# An antibody Fv against a bacterial amidase

The target is N-acetylmuramoyl-L-alanine amidase from Terrabacteria group bacterium ANGP1, possibly a single domain of the protein. None of these binders has been made or assayed, so every structure and binding effect is a prediction.

Target: MPEDYQIIDLTLTLPRNPNSPYTPRNMASIHWIVVHHSAGPPDQTPETIARFHVETRGWSGIGYNHLIYEDGRIFAGRPLDVLPACVKGHNEESLCICFVGDFSTLPPSRTAIAAGIWLTRLLRNAYPQIIGLRGHREMPDQATPCPGAAFDLAGYRAQAGMLA

Starting design: VH: QVQLQESGGGLVQPRGSLKLSCAASGFTFIPYAMNWVRQAPGKGLEWVARIISGVGGPATYYADSVRDRFTISRDDSQSMLYLQMNNLKTEDTGIYYCVRSYDEDDFDYWGQGTTLTVSS VL: DIQLTQSPSSLAVSAGEKVTMNCKSSQNLDKPKDEGISLAWYRQKPGQSPKLLIYWTSVRYSGVPDRFTGSGSGTDFTLTISSVQAEDLAVYYCKQDDKGPTFGGGTKLEIK

This is the structural model for those sequences.
């Protein structure tokens, strides 16, 4: 049976760039759920990811809207009503879910996938302007293997009832 | 270990044709965008072509200097990248590298190159 | 069609010295906030294929020593080597990938 999931809200507590406020966006512009992997250790904390984005990349804060861990935990990072930092040239229309780990050779855990499907259905129901779900590499002009070769994007879409 | 191995270079007369191949191993080929980059003798680097896997099939991109003469393609079942070169010119002479795109459009693995010489 | 001009075309320094190389773009490469500028640096040692050093203007690729630093914005970008080593003998190329990749002409670094 599906687990009861909760979203742990970190939008006000994660590291921020004090000199770079988030940029608002029109929620009506969000058309795609875009899945990512962090391409790093599966136990990398939300704080560590945010520090990398802020301190190394100079971003306003964590780039992803949500993080999903191998044990099924779901965190909210960057608020949905601001531009994320996740799909070059396409952030305006993207809502980004990051599965924490490197899925180049092994897929995310079944627990992580179940958590992601739950979140995807929740977001689709809340924001009917979302028309589909793609991996980062499936977005226009993205030269990246993200979310990893072992992430079954077609299977994920089918389980979530989403179009490509 | 990621390996990219080019082959098919050689000596060709102007207006001739040649097909380059690149065998990829040590990684899952399908999700990666792939490129050809060339280097004329004693000169700098020039990007030639890119092929990206897309939802509706592969997307291809070309430098202006080779558009309509060169065709990039891939065979994902065999992990092969190709470059068909037609109507070759002397300025096409150089080493041709098979190159994998790294996350965020950067080139992280390069083959050793195969040499094309276009000379009468 | 974005052209990159590198300067100087060549230079020679002693080991331990600081080196700065420049890459100037024909067009402004700035992106919306929190989109990285697709400006990278590659090192090509004699007889070898190029290797990635820096991407997104300033992020070091895995395994690249911290003596290599990239910076810049707009049309002007730099690669700095804080204390040059003998193995740094190479040609250095900048590359942009805003509207299809283009490379600069290279800067040849020699060690006296």
């Amino acid at each position: 049976m599906p687990e009861d999931y909760q979203i742990i809200d970190l939008t006000l507590t994660l590291p921020r760039n004090p000199n770079s406020p988030y940029t608002p966006r029109n929620m009506a512009s969000i058309h795609w759920i875009v899945v990512h992997h962090s391409a790093g250790p599966p136990d990398q904390t939300p704080e560590t990811i945010a520090r990398f984005h802020v301190e190394t990349r100079g971003w306003s804060g964590i780039g992803y809207n949500h993080l999903i861990y191998e044990d099924g935990r779901i965190f909210a990072g960057r608020p949905l009503d601001v531009l994320p930092a996740c799909v070059k040239g396409h952030n305006e229309e993207s809502l980004c879910i990051c599965f924490v780990g490197d899925f180049s050779t092994l897929p995310p855990s079944r627990t992580a996938i179940a958590a992601g499907i739950w979140l995807t259905r929740l977001l689709r129901n809340a924001y009917p302007q979302i028309i589909g779900l793609r991996g980062h590499r499936e977005m226009p002009d993205q030269a990246t293997p993200c979310p990893g070769a072992a992430f079954d994007l077609a299977g994920y879409r089918a389980q979530a009832g989403m179009l490509a | 270990q990621v390996q990219l191995q080019e082959s098919g270079g050689g000596l060709v007369q102007p207006r001739g044709s040649l097909k380059l191949s690149c065998a990829a191993s040590g990684f899952t080929f399908i999700p990666y965008a792939m490129n050809w980059v060339r280097q004329a003798p004693g000169k700098g680097l020039e990007w030639v072509a890119r092929i990206i896997s897309g939802v509706g099939g592969p997307a291809t991109y070309y430098a202006d200097s080779v558009r309509d003469r060169f065709t990039i393609s891939r065979d994902d079942s065999q992990s092969m990248l190709y470059l068909q070169m037609n109507n070759l010119k002397t300025e096409d002479t150089g080493i041709y590298y098979c190159v994998r795109s790294y996350d965020e459009d950067d080139f992280d693995y390069w083959g050793q190159g195969t040499t094309l010489t276009v000379s009468s | 069609d974005i052209q990159l001009t590198q300067s100087p075309s060549s230079l020679a320094v002693s080991a331990g010295e600081k080196v700065t190389m420049n890459c100037k773009s024909s067009q402004n490469l700035d992106k919306p906030k929190d989109e990285g500028i697709s400006l990278a640096w590659y090192r090509q040692k004699p007889g070898q294929s190029p290797k990635l050093l820096i991407y997104w203007t300033s992020v070091r690729y895995s395994g690249v020593p911290d003596r290599f630093t990239g910076s810049g914005s707009g049309t002007d970008f730099t690669l700095t080597i804080s204390s040059v080593q003998a193995e740094d003998l190479a040609v250095y190329y900048c590359k942009q990938d805003d509207k299809g990749p283009t490379f600069g002409g290279g800067t040849k670094l020699e060690i006296k």

Numbering is sequential along each chain. Binder residues are marked HC (heavy chain) or LC (light chain), and unmarked residues belong to the target.

The starting heavy chain lies against the stretch from Arg137 to Ala149. Its CDR-H1 covers Arg137, Ala143, Pro145 and Ala149, HC Val55 rests on Glu138, and HC Tyr61 hydrogen-bonds to Asp141. From CDR-H3, HC Asp105 forms a salt bridge with Lys88. The light chain binds mainly through CDR-L1, making polar contacts with Pro21, Thr23, Ser60, Arg78, Lys88, Gly89 and Asn91, while LC Trp56 lies on Trp59.

Each trial modifies the incumbent, the best design so far, and is compared with it.

## Trial 1: HC Val55Asn, LC Glu35Trp, LC Ser38Trp

HC Val55 touches Glu138. LC Glu35 hydrogen-bonds to Asn91 and the Gly89 backbone, and LC Ser38 to Lys88. Computed binding goes down sharply, and no reliable pose emerges. Two bulky indoles probably fit poorly where smaller polar groups met this loop, though the three substitutions cannot be separated.

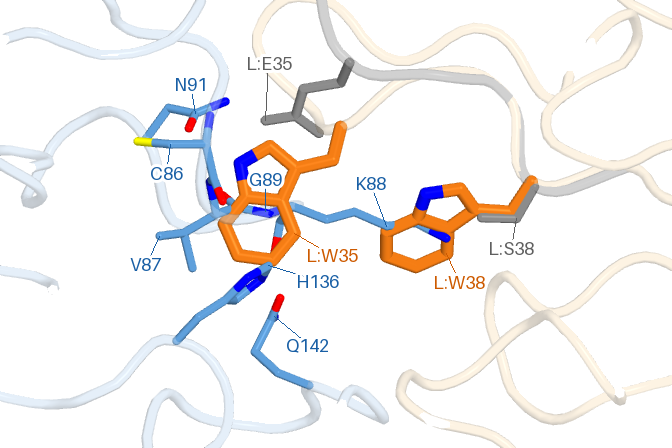
LC Glu35Trp and LC Ser38Trp laid onto the earlier pose near Lys88, Gly89 and Asn91, with old side chains gray, new ones orange and target residues blue. Here and below, any dashes link polar atoms that lie close in one sampled model; the text counts only contacts that most of the models share.

## Trial 2: HC Glu104Leu, HC Asp105Ile, LC Asp34Phe

HC Glu104 grazes Ala143 and Thr144, and HC Asp105 pairs with Lys88. LC Asp34 lies against Trp59, hydrogen-bonds to Ser60 and pairs with Arg78. The variant ranks far lower and cannot be placed with confidence. Hydrophobic side chains cannot replace salt bridges, so leaving Lys88 and Arg78 without these partners is a likely cause.

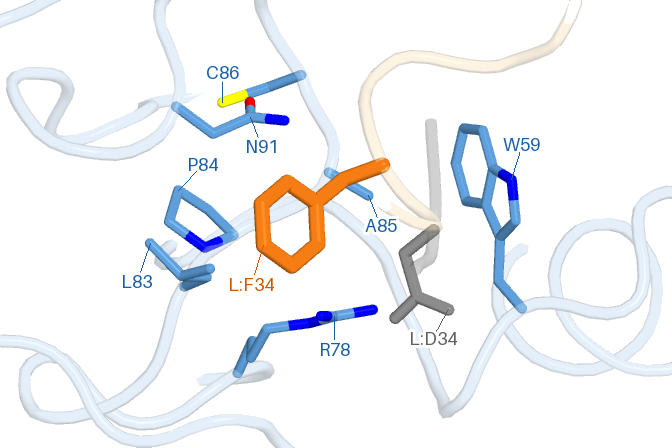
LC Asp34Phe laid onto the earlier pose near Trp59 and Arg78.

## Trial 3: HC Ala33Val, HC Asp105Glu, LC Lys33Gly

HC Ala33 sits on Ala143, HC Asp105 pairs with Lys88, and LC Lys33 hydrogen-bonds to Thr23 and the Pro21 backbone. This combination is a much poorer predicted binder. HC Glu105 keeps the salt bridge, but HC Val33 and LC Gly33 only skim the target. Contacts also vanish between HC Thr28 and Ala149, HC Pro31 and Arg137, and HC Tyr61 and Asp141, suggesting that the heavy chain has shifted.

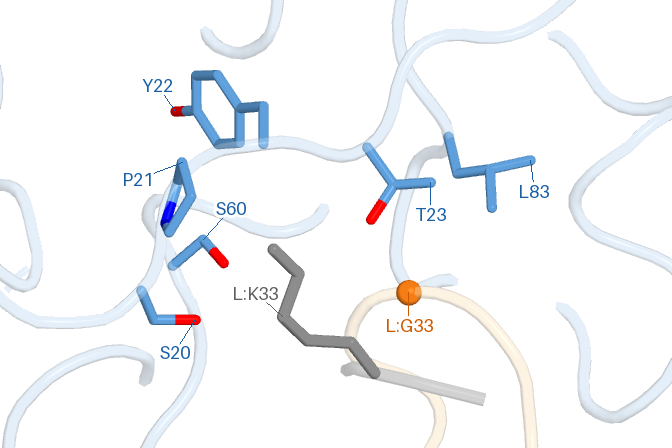
LC Lys33Gly near Pro21, Thr23 and Leu83.

## Trial 4: HC Ala33Val

Here the alanine resting on Ala143 is replaced alone. The design is inferior by the score. Valine still meets Ala143, so its branched side chain may crowd a spot suited to a methyl group. This could account for part of the loss in trial 3.

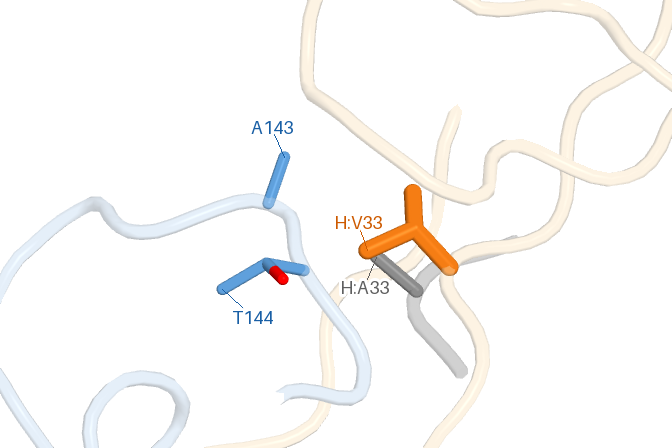
HC Ala33Val beside Ala143 and Thr144.

## Trial 5: HC Val55Asp, HC Glu104Asp, HC Asp105Gly

The original residues respectively touch Glu138, brush Ala143 and Thr144, and pair with Lys88. Computed binding falls steeply. HC Asp104 takes over the salt bridge and HC Asp103 gains a backbone hydrogen bond with Ala143, but HC Asp55 and HC Gly105 make no lasting contact. HC Pro31 leaves Ala149, HC Ala33 leaves Ala143, and HC Tyr61 releases Asp141. Pairing with Lys88 apparently cannot offset these losses.

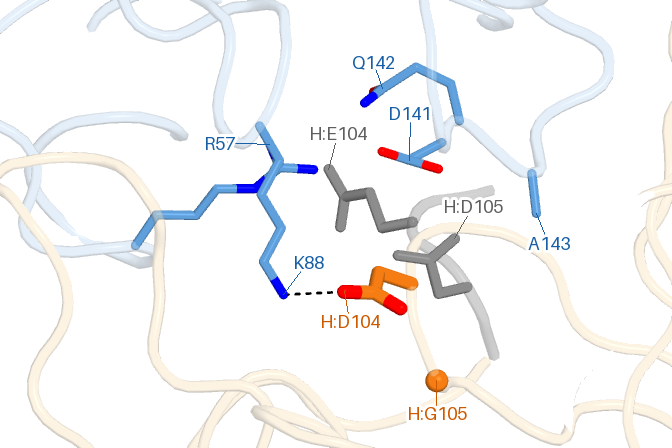
HC Glu104Asp and HC Asp105Gly near Arg57, Lys88 and Ala143.

## Trial 6: HC Thr28Pro, HC Ile52Met, HC Glu104Ile

HC Thr28 rests on Ala149, while HC Ile52 and HC Glu104 lightly touch the segment around Ala143. The variant ranks lower. HC Pro28 retains Ala149, HC Met52 lies against Asp141 and Gln142, and HC Ile104 remains marginal. These contacts do not explain the decline.

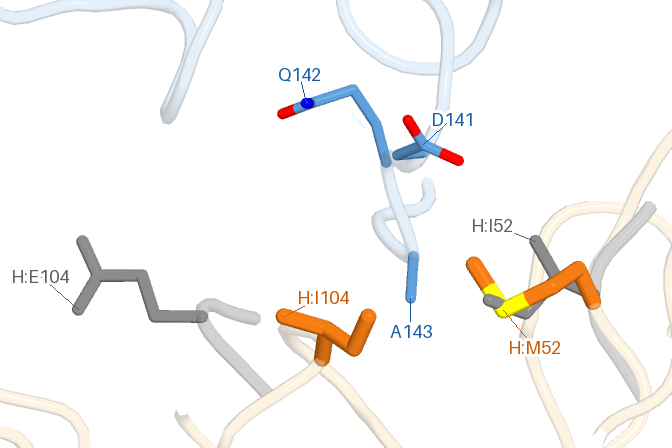
HC Glu104Ile and HC Ile52Met near Asp141, Gln142 and Ala143, with the old binder laid onto the new pose.

## Trial 7: HC Tyr102Gly

This CDR-H3 tyrosine makes only glancing contact with Ala143. Without it, computed binding goes up, and the variant becomes the incumbent. Glycine itself contributes little contact, but neighbouring HC Asp103 now hydrogen-bonds to His37, makes a backbone hydrogen bond with Thr144 and rests on Pro145. Removing the ring probably gives the loop the room or flexibility to settle against the target.

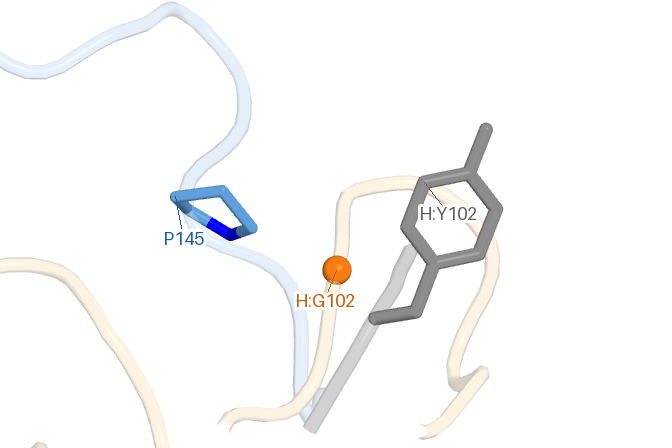
HC Tyr102Gly near Pro145.

## Trial 8: HC Tyr32Asp, HC Gly102Leu, HC Asp103Thr

HC Tyr32 lies on Pro145, HC Gly102 skims Ala143 through Pro145, and HC Asp103 engages His37, Thr144 and Pro145. The result is far inferior by the score, with no dependable pose. Restoring bulk to the loop, removing the carboxylate at His37 and taking the ring off Pro145 could each contribute.

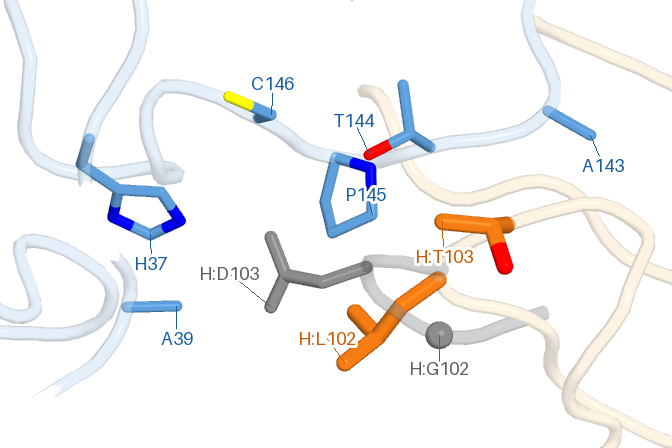
HC Asp103Thr and HC Gly102Leu laid onto the earlier pose near His37, Thr144 and Pro145.

## Trial 9: HC Tyr32Phe, LC Lys33Leu

The tyrosine contacts Pro145, and the lysine hydrogen-bonds to Pro21 and Thr23. Together the substitutions give a poorer predicted binder. HC Phe32 stays on Pro145, while LC Leu33 trades the hydrogen bonds for contact with Leu83. Either that exchange or the missing tyrosine hydroxyl may be responsible.

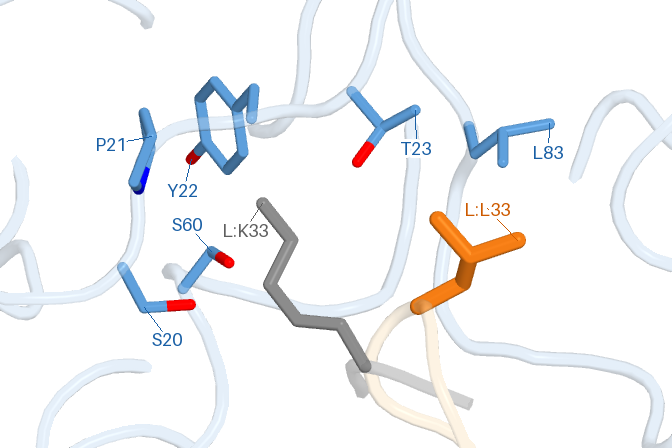
LC Lys33Leu near Pro21, Thr23 and Leu83.

## Trial 10: HC Gly56Ser

This CDR-H2 glycine has no persistent contact with the target. Computed binding is essentially unchanged, and the incumbent stays. Serine also makes no stable contact, which probably explains the indifference.

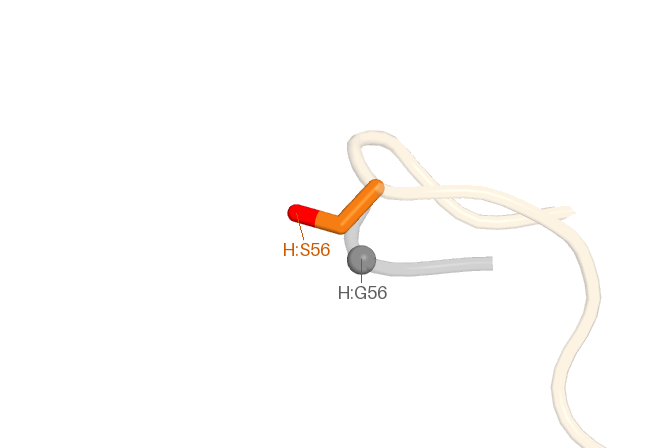
HC Gly56Ser, with no target residue close enough to be drawn.

## Trial 11: HC Thr28His, HC Pro31Asn

Both original residues touch Ala149, and the proline also covers Arg137 and Pro145. The variant ranks much lower. Yet those contacts survive, and hydrogen bonds appear from HC Asn31 to Arg137, HC Asp103 to Thr144, and LC Asp34 to Trp59, the last involving backbone. The contacts therefore offer no explanation, although losing proline's rigidity may matter.

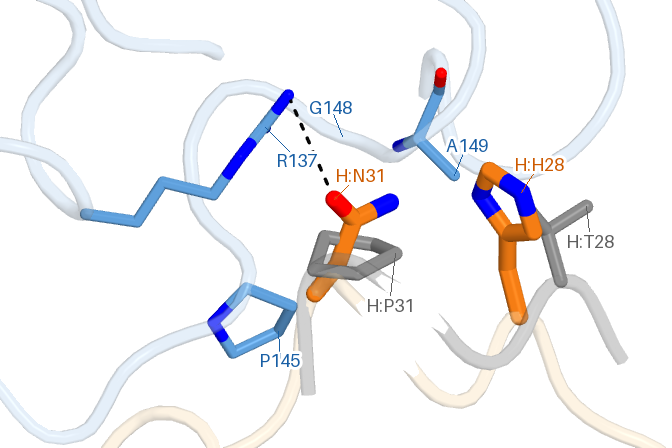
HC Pro31Asn and HC Thr28His near Arg137, Pro145 and Ala149.

## Trial 12: HC Ile52Tyr

In the incumbent, this isoleucine sits against Ala143. Computed binding goes down with the substitution. Tyrosine reaches Asp141 as well, but HC Asp103 loses its hydrogen bond to His37, and LC Ser38 and LC Asp97 lose theirs to Lys88. With these neighbours, the larger ring seems to disturb the fit elsewhere.

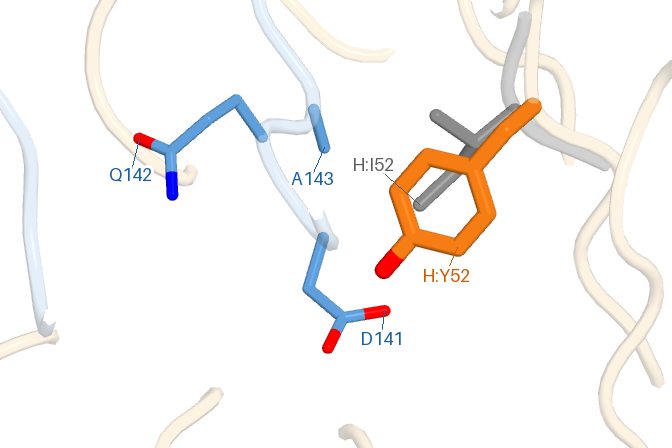
HC Ile52Tyr beside Asp141, Gln142 and Ala143.

## Trial 13: HC Tyr32His

Histidine replaces the tyrosine lying on Pro145. By the score, the variant is inferior. The contact persists, but a smaller, more polar ring may cover proline less well. That would not explain trial 9, where phenylalanine accompanies a second substitution.

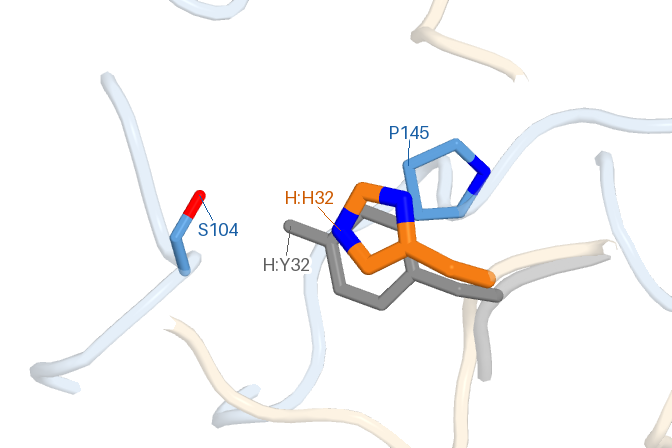
HC Tyr32His near Ser104 and Pro145.

## Trial 14: HC Asp105Glu

In the current pose, this aspartate only brushes Lys88 and Ala143. The variant is a better predicted binder and becomes the incumbent. Glutamate forms a salt bridge with Lys88, lies against Ala143 and hydrogen-bonds to its backbone. The extra methylene probably supplies the necessary reach. The same substitution appears in trial 3, but with two others and before HC Tyr102Gly.

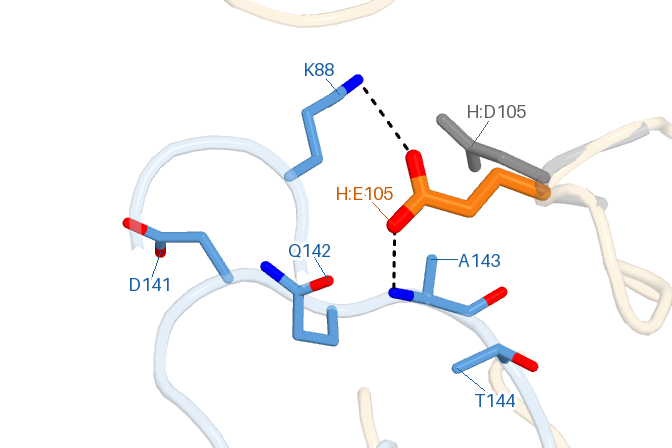
HC Asp105Glu near Lys88 and Ala143.

## Trial 15: HC Val55Asp, HC Asp103Glu

HC Val55 touches Glu138, and HC Asp103 engages His37, Thr144 and Pro145. The pair ranks higher, and both substitutions are carried forward. HC Asp55, which finds no partner in trial 5, now forms a salt bridge with Arg137. HC Glu103 preserves the aspartate's contacts and adds packing against His37 and Ala39. Charge pairing and a longer side chain are both plausible contributors.

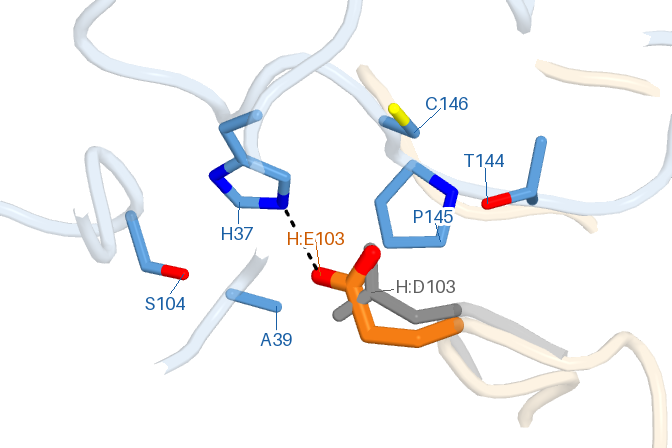
HC Asp103Glu near His37, Ala39, Thr144 and Pro145.

## Trial 16: HC Ile52Tyr, LC Lys33Gly, LC Asp97Thr

HC Ile52 rests on Ala143, LC Lys33 hydrogen-bonds to the Pro21 backbone, and LC Asp97 now grazes Lys88. The combination is superior by the score and becomes the incumbent.

HC Tyr52 spans Asp141, Gln142 and Ala143, LC Thr97 makes a backbone hydrogen bond with Lys88, and LC Gly33 just brushes Thr23. Asp141 loses its hydrogen bond to HC Tyr61 but gains a salt bridge with LC Lys99, while LC Val59 leaves Thr56. Since HC Ile52Tyr alone lowers computed binding in trial 12, the gain may depend on its companions or on the acids introduced since.

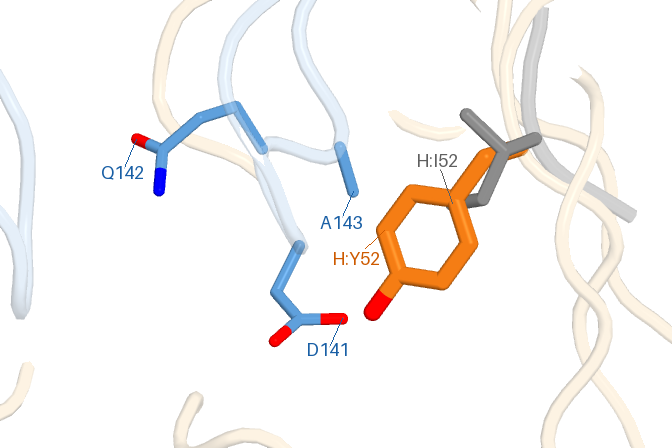
HC Ile52Tyr alongside Asp141, Gln142 and Ala143.

## Trial 17: HC Arg50Tyr, HC Gly102Ala, HC Glu105Asn

HC Arg50 contacts Ala143, HC Gly102 skims Ala143 through Pro145, and HC Glu105 links Lys88 and Ala143. Computed binding drops heavily, leaving no trustworthy pose. Asparagine cannot form the salt bridge, and the other two substitutions may crowd Ala143, but their effects are not isolated.

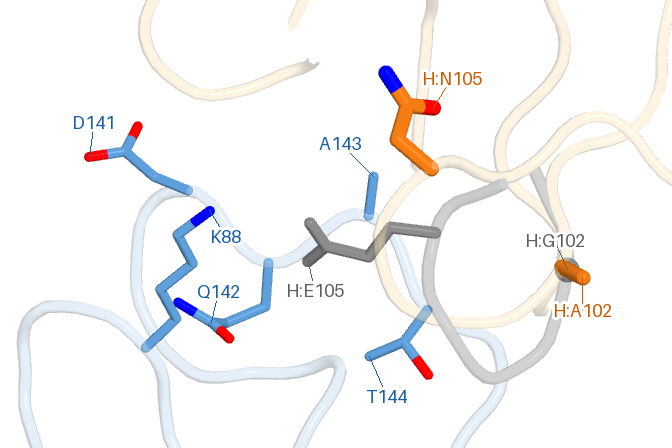
HC Glu105Asn and HC Gly102Ala laid onto the earlier pose near Lys88, Ala143 and Thr144.

## The final design

The best design comes from trial 16. It ranks far higher than the start and has a confidently predicted interface. It carries HC Ile52Tyr, HC Val55Asp, HC Tyr102Gly, HC Asp103Glu, HC Asp105Glu, LC Lys33Gly and LC Asp97Thr.

Final design: VH: QVQLQESGGGLVQPRGSLKLSCAASGFTFIPYAMNWVRQAPGKGLEWVARIYSGDGGPATYYADSVRDRFTISRDDSQSMLYLQMNNLKTEDTGIYYCVRSGEEEDFDYWGQGTTLTVSS VL: DIQLTQSPSSLAVSAGEKVTMNCKSSQNLDKPGDEGISLAWYRQKPGQSPKLLIYWTSVRYSGVPDRFTGSGSGTDFTLTISSVQAEDLAVYYCKQTDKGPTFGGGTKLEIK

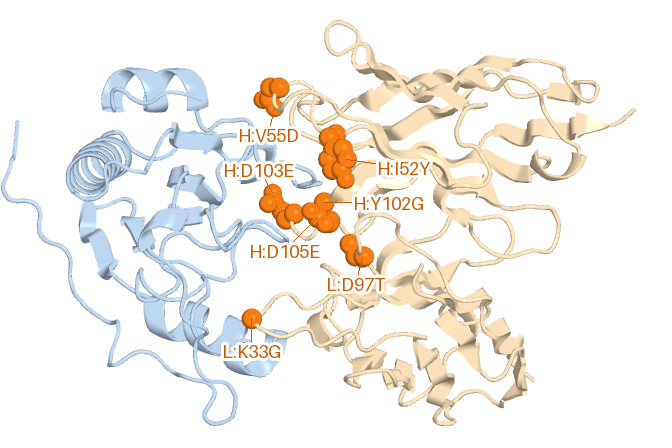
The whole final complex, with the target pale blue, the binder pale orange and side chains that differ from the start as orange spheres.

## What the target wants

The predictions favor an acidic CDR-H3 preceded by glycine at HC 102. HC Glu103 reaches His37, HC Glu104 pairs with Arg57, and HC Glu105 pairs with Lys88. Complementary charges continue around the site, with HC Asp55 at Arg137, LC Asp34 at Arg78 and LC Lys99 at Asp141. LC Glu35 supplies hydrogen bonds to Gly89 and Asn91.

Over Ala143 and Pro145, the favored surface is close-fitting: HC Pro31, an aromatic HC Tyr32 and a small HC Ala33. Tyrosine at HC 52 is favored only in the final combination.

The predictions argue against enlarging HC 33 or HC 102 and against histidine at HC 32. They also disfavor replacing the interface acids with hydrophobic or neutral residues, although that evidence comes from combined substitutions. Added contacts alone are an unreliable guide, and the clearest single gains come from trimming a side chain beside one acid and lengthening another acid toward its partner.